User: The target is an XcyI family restriction endonuclease from Enterobacterales.

Target sequence: MRESAIEVNSATGRPFLIEFAPDPDIIIREEMEHQHYRNVVAIEVKSGTDVSNIHNRIGEAEKSHQKARQRGFTECWTVVNVGRLDMVKARSESPSTDRFYSLAALSLRAGDEYDDFRRRVLSLTAIPSAPLTKT

Starting binder: MSLDFELLIAVFKDMLRQVAEEAEEEELSEEEENRAYLEGFEELRGELPEILPPDSPEIMQFQALTLVLRGIFDDNANGNTSLRVRD

In silico complex, binder last:
Amino acid sequence: MRESAIEVNSATGRPFLIEFAPDPDIIIREEMEHQHYRNVVAIEVKSGTDVSNIHNRIGEAEKSHQKARQRGFTECWTVVNVGRLDMVKARSESPSTDRFYSLAALSLRAGDEYDDFRRRVLSLTAIPSAPLTKT
Amino acid sequence: MSLDFELLIAVFKDMLRQVAEEAEEEELSEEEENRAYLEGFEELRGELPEILPPDSPEIMQFQALTLVLRGIFDDNANGNTSLRVRD
Repeated sequence: MRESAIEVNSATGRPFLIEFAPDPDIIIREEMEHQHYRNVVAIEVKSGTDVSNIHNRIGEAEKSHQKARQRGFTECWTVVNVGRLDMVKARSESPSTDRFYSLAALSLRAGDEYDDFRRRVLSLTAIPSAPLTKT
Repeated sequence: MSLDFELLIAVFKDMLRQVAEEAEEEELSEEEENRAYLEGFEELRGELPEILPPDSPEIMQFQALTLVLRGIFDDNANGNTSLRVRD
């Protein structure tokens, strides 16, 4: 049962709900007609800073993402809190992760990783954005 | 559901309610109300380590959620995009 959600409304119509949910940690859903929801994004946040343990945490995210896909989530993201991540190894450990993001990089709110994150969020929620200055 | 998660949800809901009440009382524009929510998120993020254990995963989960919202609202000057609490 949903406790509380942030409703984001745009000029393009349907509301999106952004929620804390245990397993996955954060979800984004679109409100459809009459109590129906479309599951859009499932996000797992792995808060540990220990590079030696991150790969076990990515394996845990993979199990959660497999369940999320069975529930109809179309995008599954893994957010990590380590400074460096071996992407080849991480991808092999979680093929269900569509995007990996570094919490530290996103927290800069600037740069290519943040721009990609923003683009994906806006695209998946159909929210118009200010014109971009590059490709 | 852990006690840390329940506490996070409780303080988050309280912050959202306070911002909504301020927005109504001050007759904030939509842009001003959105900014007030985002400022509230940043204030709560700074307070969370005093409320939760410092290594609590809920602190980083909160930060990730606020970044989703920042992604939506950074530079969205022309959007009629608003935040509300749903119970």

All structures and outcomes here are model predictions, untested by experiment.

The first step changes the binder's Ile9 to Met and Thr81 to Ala. Ile9 rests on target Phe20, while loop residue Thr81 grazes target Val8, Asn9, Ser10 and Ile127. Is binding gained or reduced?

Reply: Gained, as predicted, so this becomes the running best. Met9 stays on Phe20, Ala81 settles against Ile127, and binder Asn80 gains a hydrogen bond to the target backbone. A smaller side chain may let the loop sit closer, though either change could be responsible.

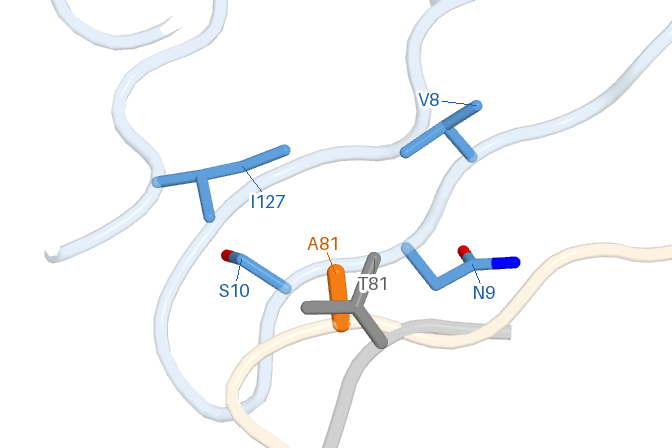
Thr81 to Ala near target Val8, Asn9, Ser10 and Ile127, with the old side chain gray, the new one orange and target residues blue. In every panel, a dashed line is a polar contact in that particular model; a bond that most other predictions lack is treated as absent in the text.

User: In helix 3, Pro57 brushes target Ser47, and Met60 lies against Ser47 and Leu103. Is the variant with Pro57 to Lys and Met60 to Leu a stronger binder than the running best?

Reply: No, it is predicted to be about equivalent, and the running best stays. Lys57 forms a salt bridge with target Asp25, and Leu60 adds target Asn81. Binder Gln61 shifts its hydrogen bond to Asp25's backbone, so gains and losses may cancel.

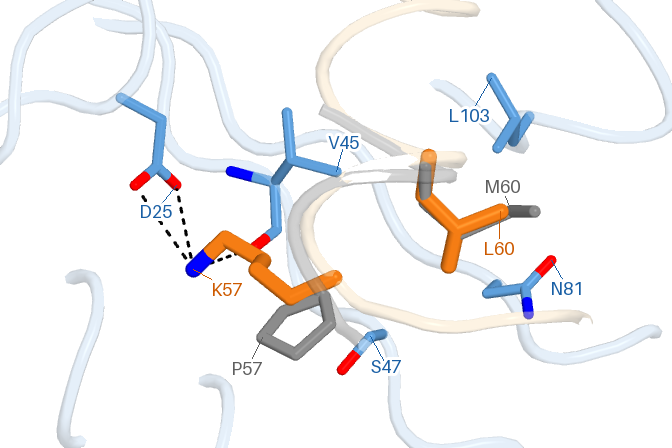
Pro57 to Lys and Met60 to Leu near target Asp25, Val45, Ser47 and Leu103.

User: Ala81 touches target Ile127, and Arg86, on the binder's strand, forms salt bridges with target Glu7 and Glu31. Do Ala81 to Val and Arg86 to Ile strengthen binding?

Reply: No, predicted binding gets weaker. Val81 only skims Ile127. Ile86 keeps the backbone pairing with target Ala5 but has no charge to offer the glutamates, a likely cost.

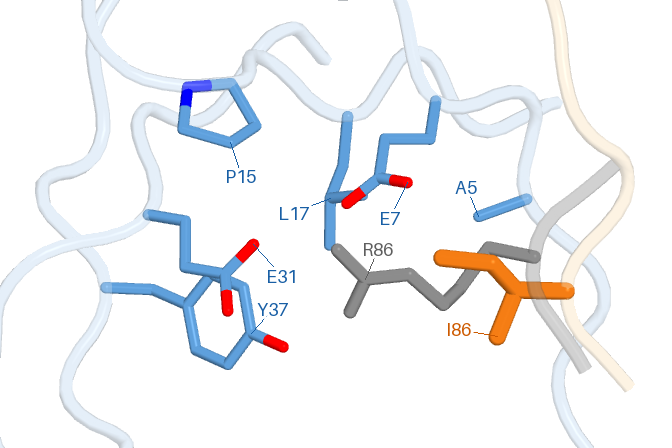
Arg86 to Ile near target Ala5, Glu7, Leu17 and Glu31.

User: Phe5, in helix 1, rests on target Phe20. What happens if we go with Phe5 to Gln, together with Arg86 to Ile?

Reply: Binding is expected to weaken. Gln5 leaves Phe20, and the salt bridges at 86 vanish again. Their loss in both steps points toward Arg86 without isolating it.

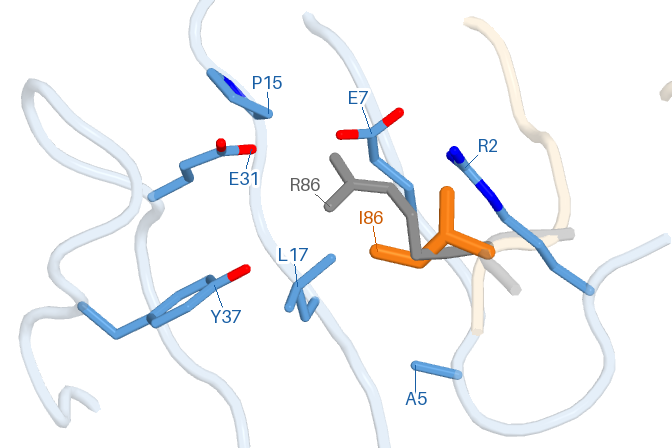
Arg86 to Ile beside target Ala5, Glu7 and Glu31.

User: Gly71, in helix 3, hydrogen-bonds through its backbone to target Arg118, and Met60 touches Ser47 and Leu103. Do Gly71 to Met and Met60 to Leu weaken the interaction?

Reply: Yes, greatly, in the model. Met71 presses against target Tyr114, Phe117 and Arg118, and the hydrogen bond disappears. Since Leu60 was tolerated alongside Lys57, crowding at 71 is the likelier cause.

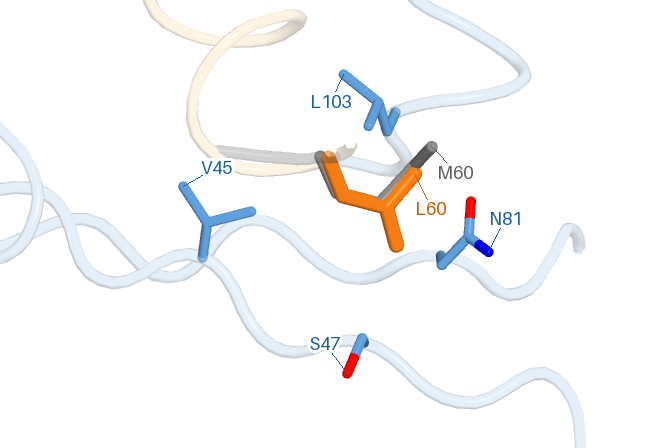
Met60 to Leu near target Val45, Ser47, Asn81 and Leu103.

User: Leu67 nestles among target Leu106, Ser107, Arg109 and Phe117. Is binding gained or reduced with Leu67 to Asn plus Gly71 to Met?

Reply: Sharply reduced, the predictions say. Short, polar Asn67 retains only Phe117, and Met71 again forfeits the bond to Arg118. Lost hydrophobic packing probably compounds the crowding.

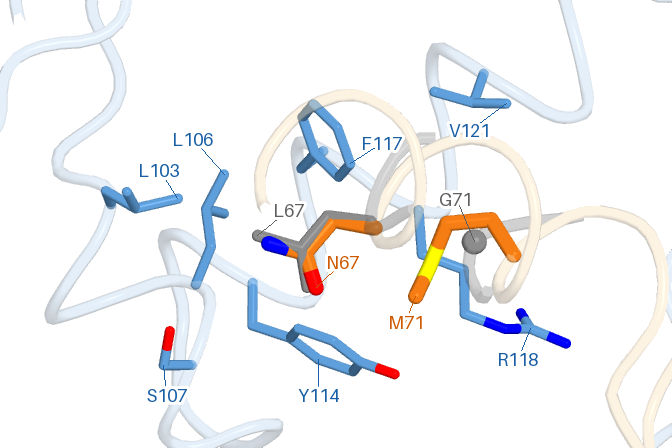
Leu67 to Asn and Gly71 to Met near target Leu106, Tyr114, Phe117 and Arg118.

User: Loop residue Asn76 lightly touches target Arg118, Leu122 and Ile127 through Ser129. Is a variant with Asn76 to Thr and Gly71 to Pro stronger than the running best?

Reply: No, it is predicted to be weaker. Thr76 has no lasting contact, and Pro71 meets Arg118 and Leu122 without glycine's hydrogen bond. Proline may also strain the helix.

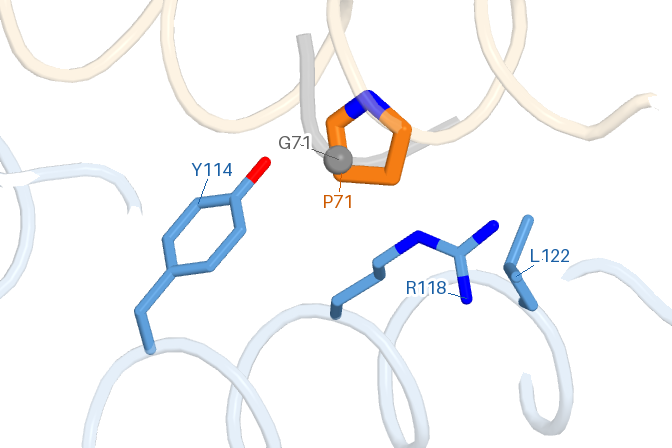
Gly71 to Pro near target Tyr114, Arg118 and Leu122.

User: Arg17, in helix 1, has no stable target contact. Does Arg17 to Asp, with Asn76 to Val, strengthen binding?

Reply: No, modelled binding weakens. Neither new residue engages the target, so direct contacts explain little. Binder Asp74 loses its backbone bond to target Arg118, perhaps because the loop shifts.

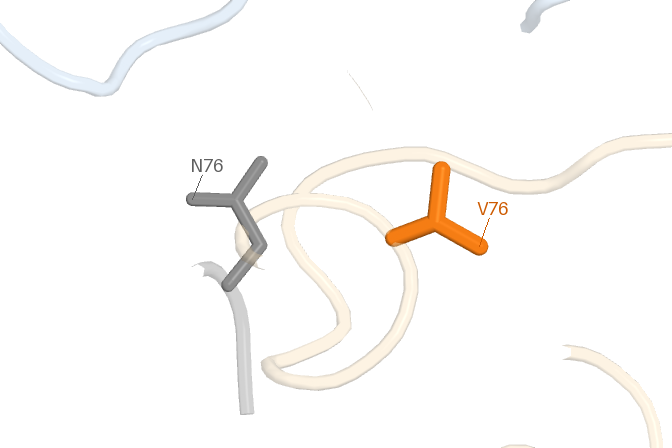
Asn76 to Val, with the old binder laid onto the new pose and no target residue close enough to draw.

User: Glu42, in helix 2, grazes target Arg109. Arg84 pairs with target Glu7 through both its backbone and a salt bridge. What happens with Glu42 to Lys and Arg84 to Tyr?

Reply: Predicted binding gets much weaker. Tyr84 keeps the backbone pairing but loses the salt bridge, and Lys42 makes no lasting contact. Both changes plausibly worsen the charge match.

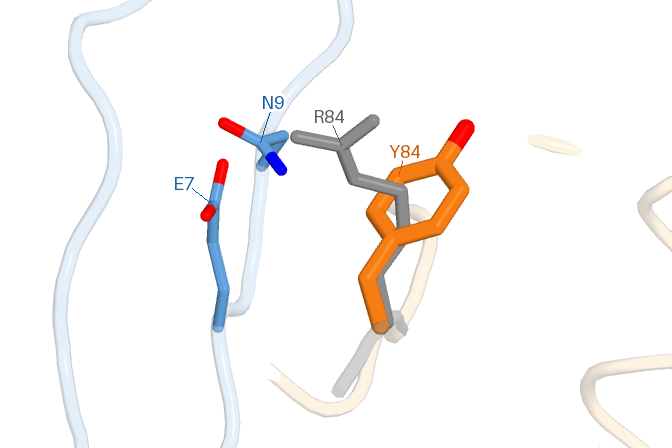
Arg84 to Tyr near target Glu7 and Asn9.

User: Leu8 in helix 1 touches target Phe20, and Leu83 on the strand touches target Ile6. Do Leu8 to Gln and Leu83 to Phe weaken the interaction?

Reply: Yes, according to the model. Both keep their partners, so the contacts leave the cause unclear. Glutamine may be too polar for Phe20, or phenylalanine too bulky beside Ile6.

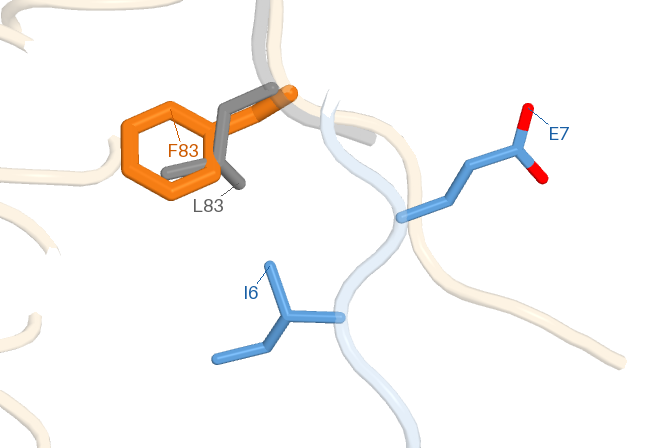
Leu83 to Phe near target Ile6 and Glu7.

User: Asp74, just past helix 3, has a salt bridge to target Arg109 and hydrogen bonds to Tyr114 and Arg118. Asp87 brushes target Arg2. Is binding gained or reduced with Asp74 to Asn and Asp87 to Ala?

Reply: Reduced, by prediction. Ala87 stays peripheral, while Asn74 loses those bonds and merely grazes Arg118. Asparagine is nearly aspartate's shape, which suggests the charge matters.

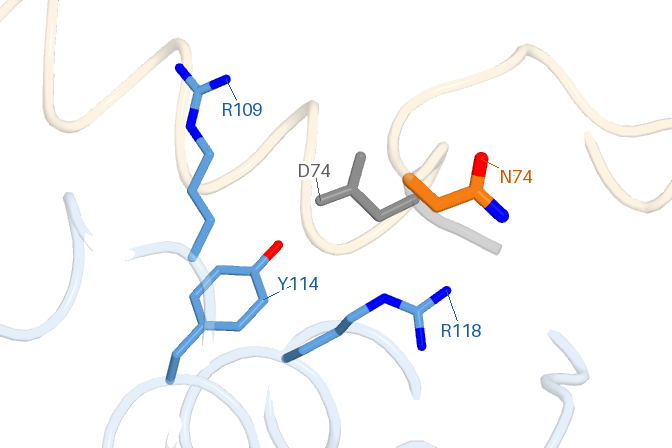
Asp74 to Asn near target Arg109, Tyr114 and Arg118.

User: Gln61 hydrogen-bonds to target Asp25 and touches Val45, while Leu67 sits by Leu106 and Phe117. Is the variant with Gln61 to Leu and Leu67 to Trp a stronger binder?

Reply: No, it is predicted to be far weaker, and its placement is too uncertain to assign contacts. Tryptophan may be too large there, and leucine cannot make glutamine's side-chain hydrogen bonds.

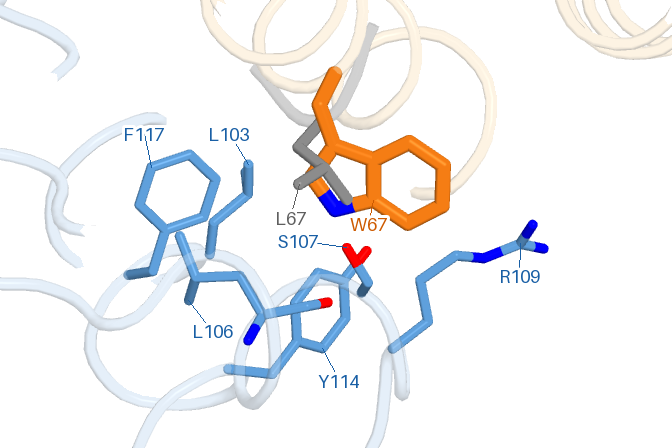
Leu67 to Trp, laid onto the earlier design's pose, near target Leu106, Ser107, Arg109 and Phe117.

User: Leu65, in helix 3, lies against target Ile18 and Phe20, and Phe5 also touches Phe20. Do Leu65 to Phe and Phe5 to Gln strengthen binding?

Reply: Yes, they strengthen predicted binding, and both carry forward in the new running best. Phe65 extends its reach to target Glu19 and Ile26, Gln5 meets Pro22, and binder Gln61 now bonds to the backbone of Ala21 and Asp25. The ring probably covers this hydrophobic patch more fully, though neither change is tried alone.

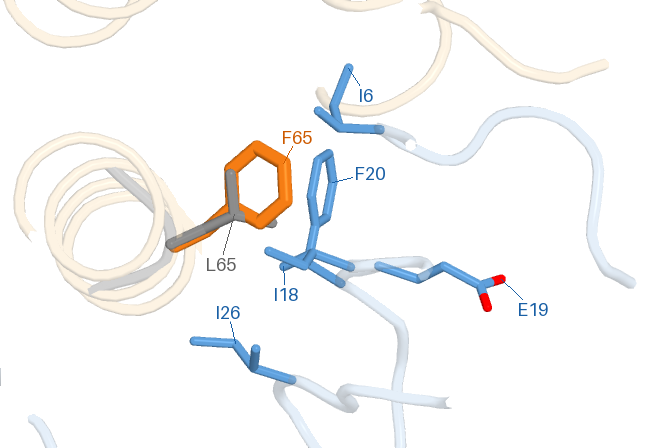
Leu65 to Phe among target Ile6, Ile18, Glu19, Phe20 and Ile26.

User: Leu38, in helix 2, has no stable target contact, and Pro57 skims target Ser47. What happens with Leu38 to Glu and Pro57 to Lys?

Reply: Computed binding gets weaker. Glu38 gains a salt bridge to target Arg109, but Lys57 misses Asp25 this time, and binder Gln63 loses its bond to target Ser107. Replacing leucine with a charge might disturb the binder's own packing.

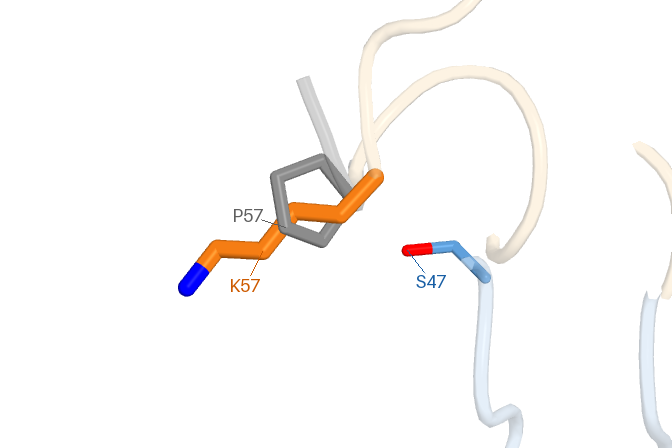
Pro57 to Lys near target Ser47.

User: Gln61 bonds to the target backbone at Ala21 and Asp25, and loop residue Asn80 does so at Ser129. Do Gln61 to Lys and Asn80 to Met weaken the interaction?

Reply: Yes, it is predicted to weaken. Lys61 forms a salt bridge with Asp25, and Met80 touches target Pro128 and pairs with Ala11's backbone. These apparently fail to repay the lost hydrogen bonds.

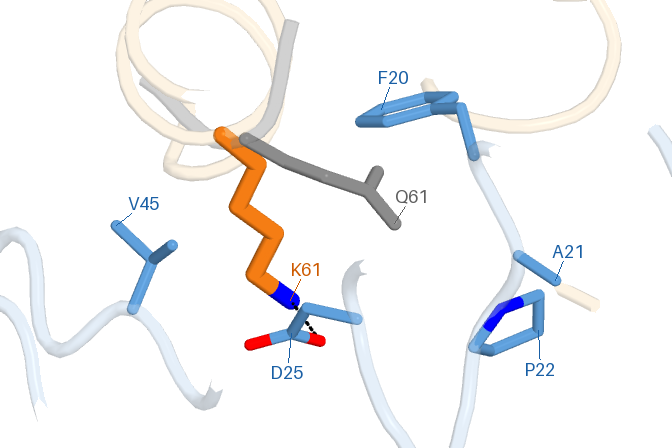
Gln61 to Lys near target Phe20, Ala21, Asp25 and Val45.

User: Met60 touches target Ser47, Asn81 and Leu103, and Arg70 in helix 3 sits against the like-charged target Arg109. Is binding gained or reduced with Met60 to Lys and Arg70 to Asp?

Reply: Reduced, in the prediction, although Asp70 forms a salt bridge with Arg109. Lys60 loses Asn81, and binder Gln61 loses its bonds to the target backbone. A charge beside hydrophobic Leu103 may outweigh the gain.

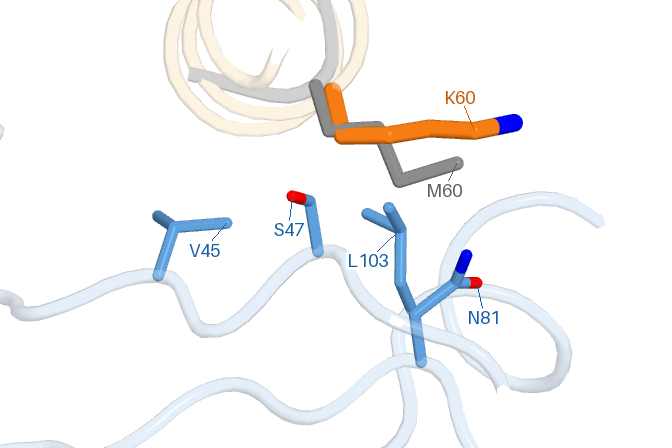
Met60 to Lys near target Ser47, Asn81 and Leu103.

User: Asp74 bonds to target Arg109, Tyr114 and Arg118, and Leu83 rests on target Ile6. Is the variant with Asp74 to Trp and Leu83 to Thr stronger than the running best?

Reply: No, it is predicted to be much weaker. Trp74 only leans on Arg118, and Thr83 scarcely reaches Ile6. Losing a polar anchor and hydrophobic packing together probably explains the drop.

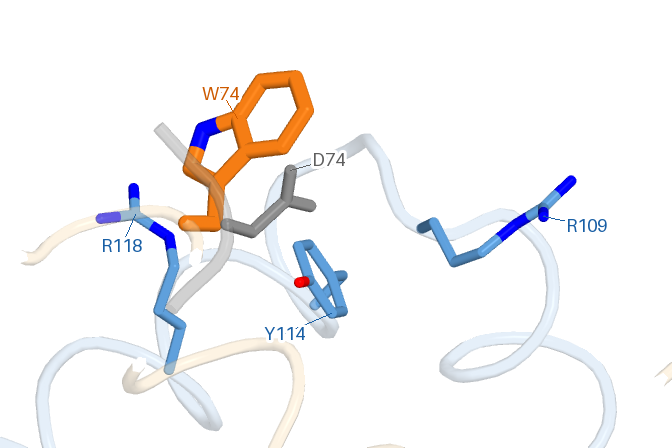
Asp74 to Trp near target Arg109, Tyr114 and Arg118.

User: Which design is best overall, and what does this target want?

Reply: The best carries Phe5 to Gln, Ile9 to Met, Leu65 to Phe and Thr81 to Ala. It is predicted to bind far better than the start, with a confidently modelled interface.

Final binder: MSLDQELLMAVFKDMLRQVAEEAEEEELSEEEENRAYLEGFEELRGELPEILPPDSPEIMQFQAFTLVLRGIFDDNANGNASLRVRD

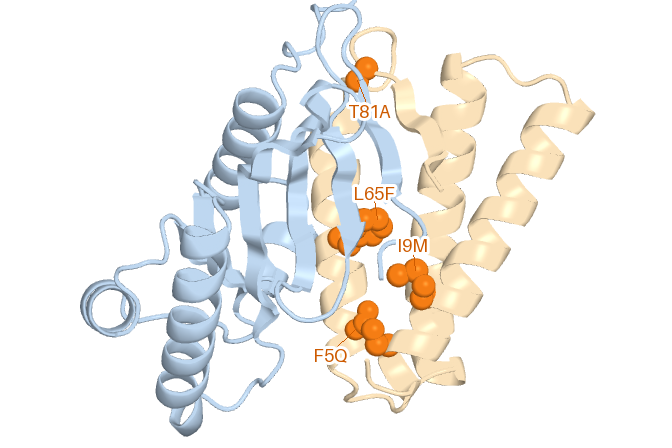
The final complex, with the target pale blue, the binder pale orange and side chains differing from the start as orange spheres.

Changes come in pairs, so individual preferences are inferences. The predictions favor hydrophobic cover over target Ile6, Ile18 and Phe20, supplied by binder Leu8, Met9, Phe12, Phe65 and Leu83. They favor a strand paired with target Ala5 through Asn9, with Arg84 and Arg86 facing Glu7 and Glu31.

Along the binder's helix 3, they favor an uncharged hydrophobic residue at 60, glutamine at 61, leucine at 67 and glycine at 71. Beyond it, they favor Asp74 for target Arg109, Tyr114 and Arg118, asparagines at 76 and 80, and a small residue at 81. They disfavor bulk at 71, removing the charges at 74, 84 or 86, and adding salt bridges at the expense of existing packing or hydrogen bonds.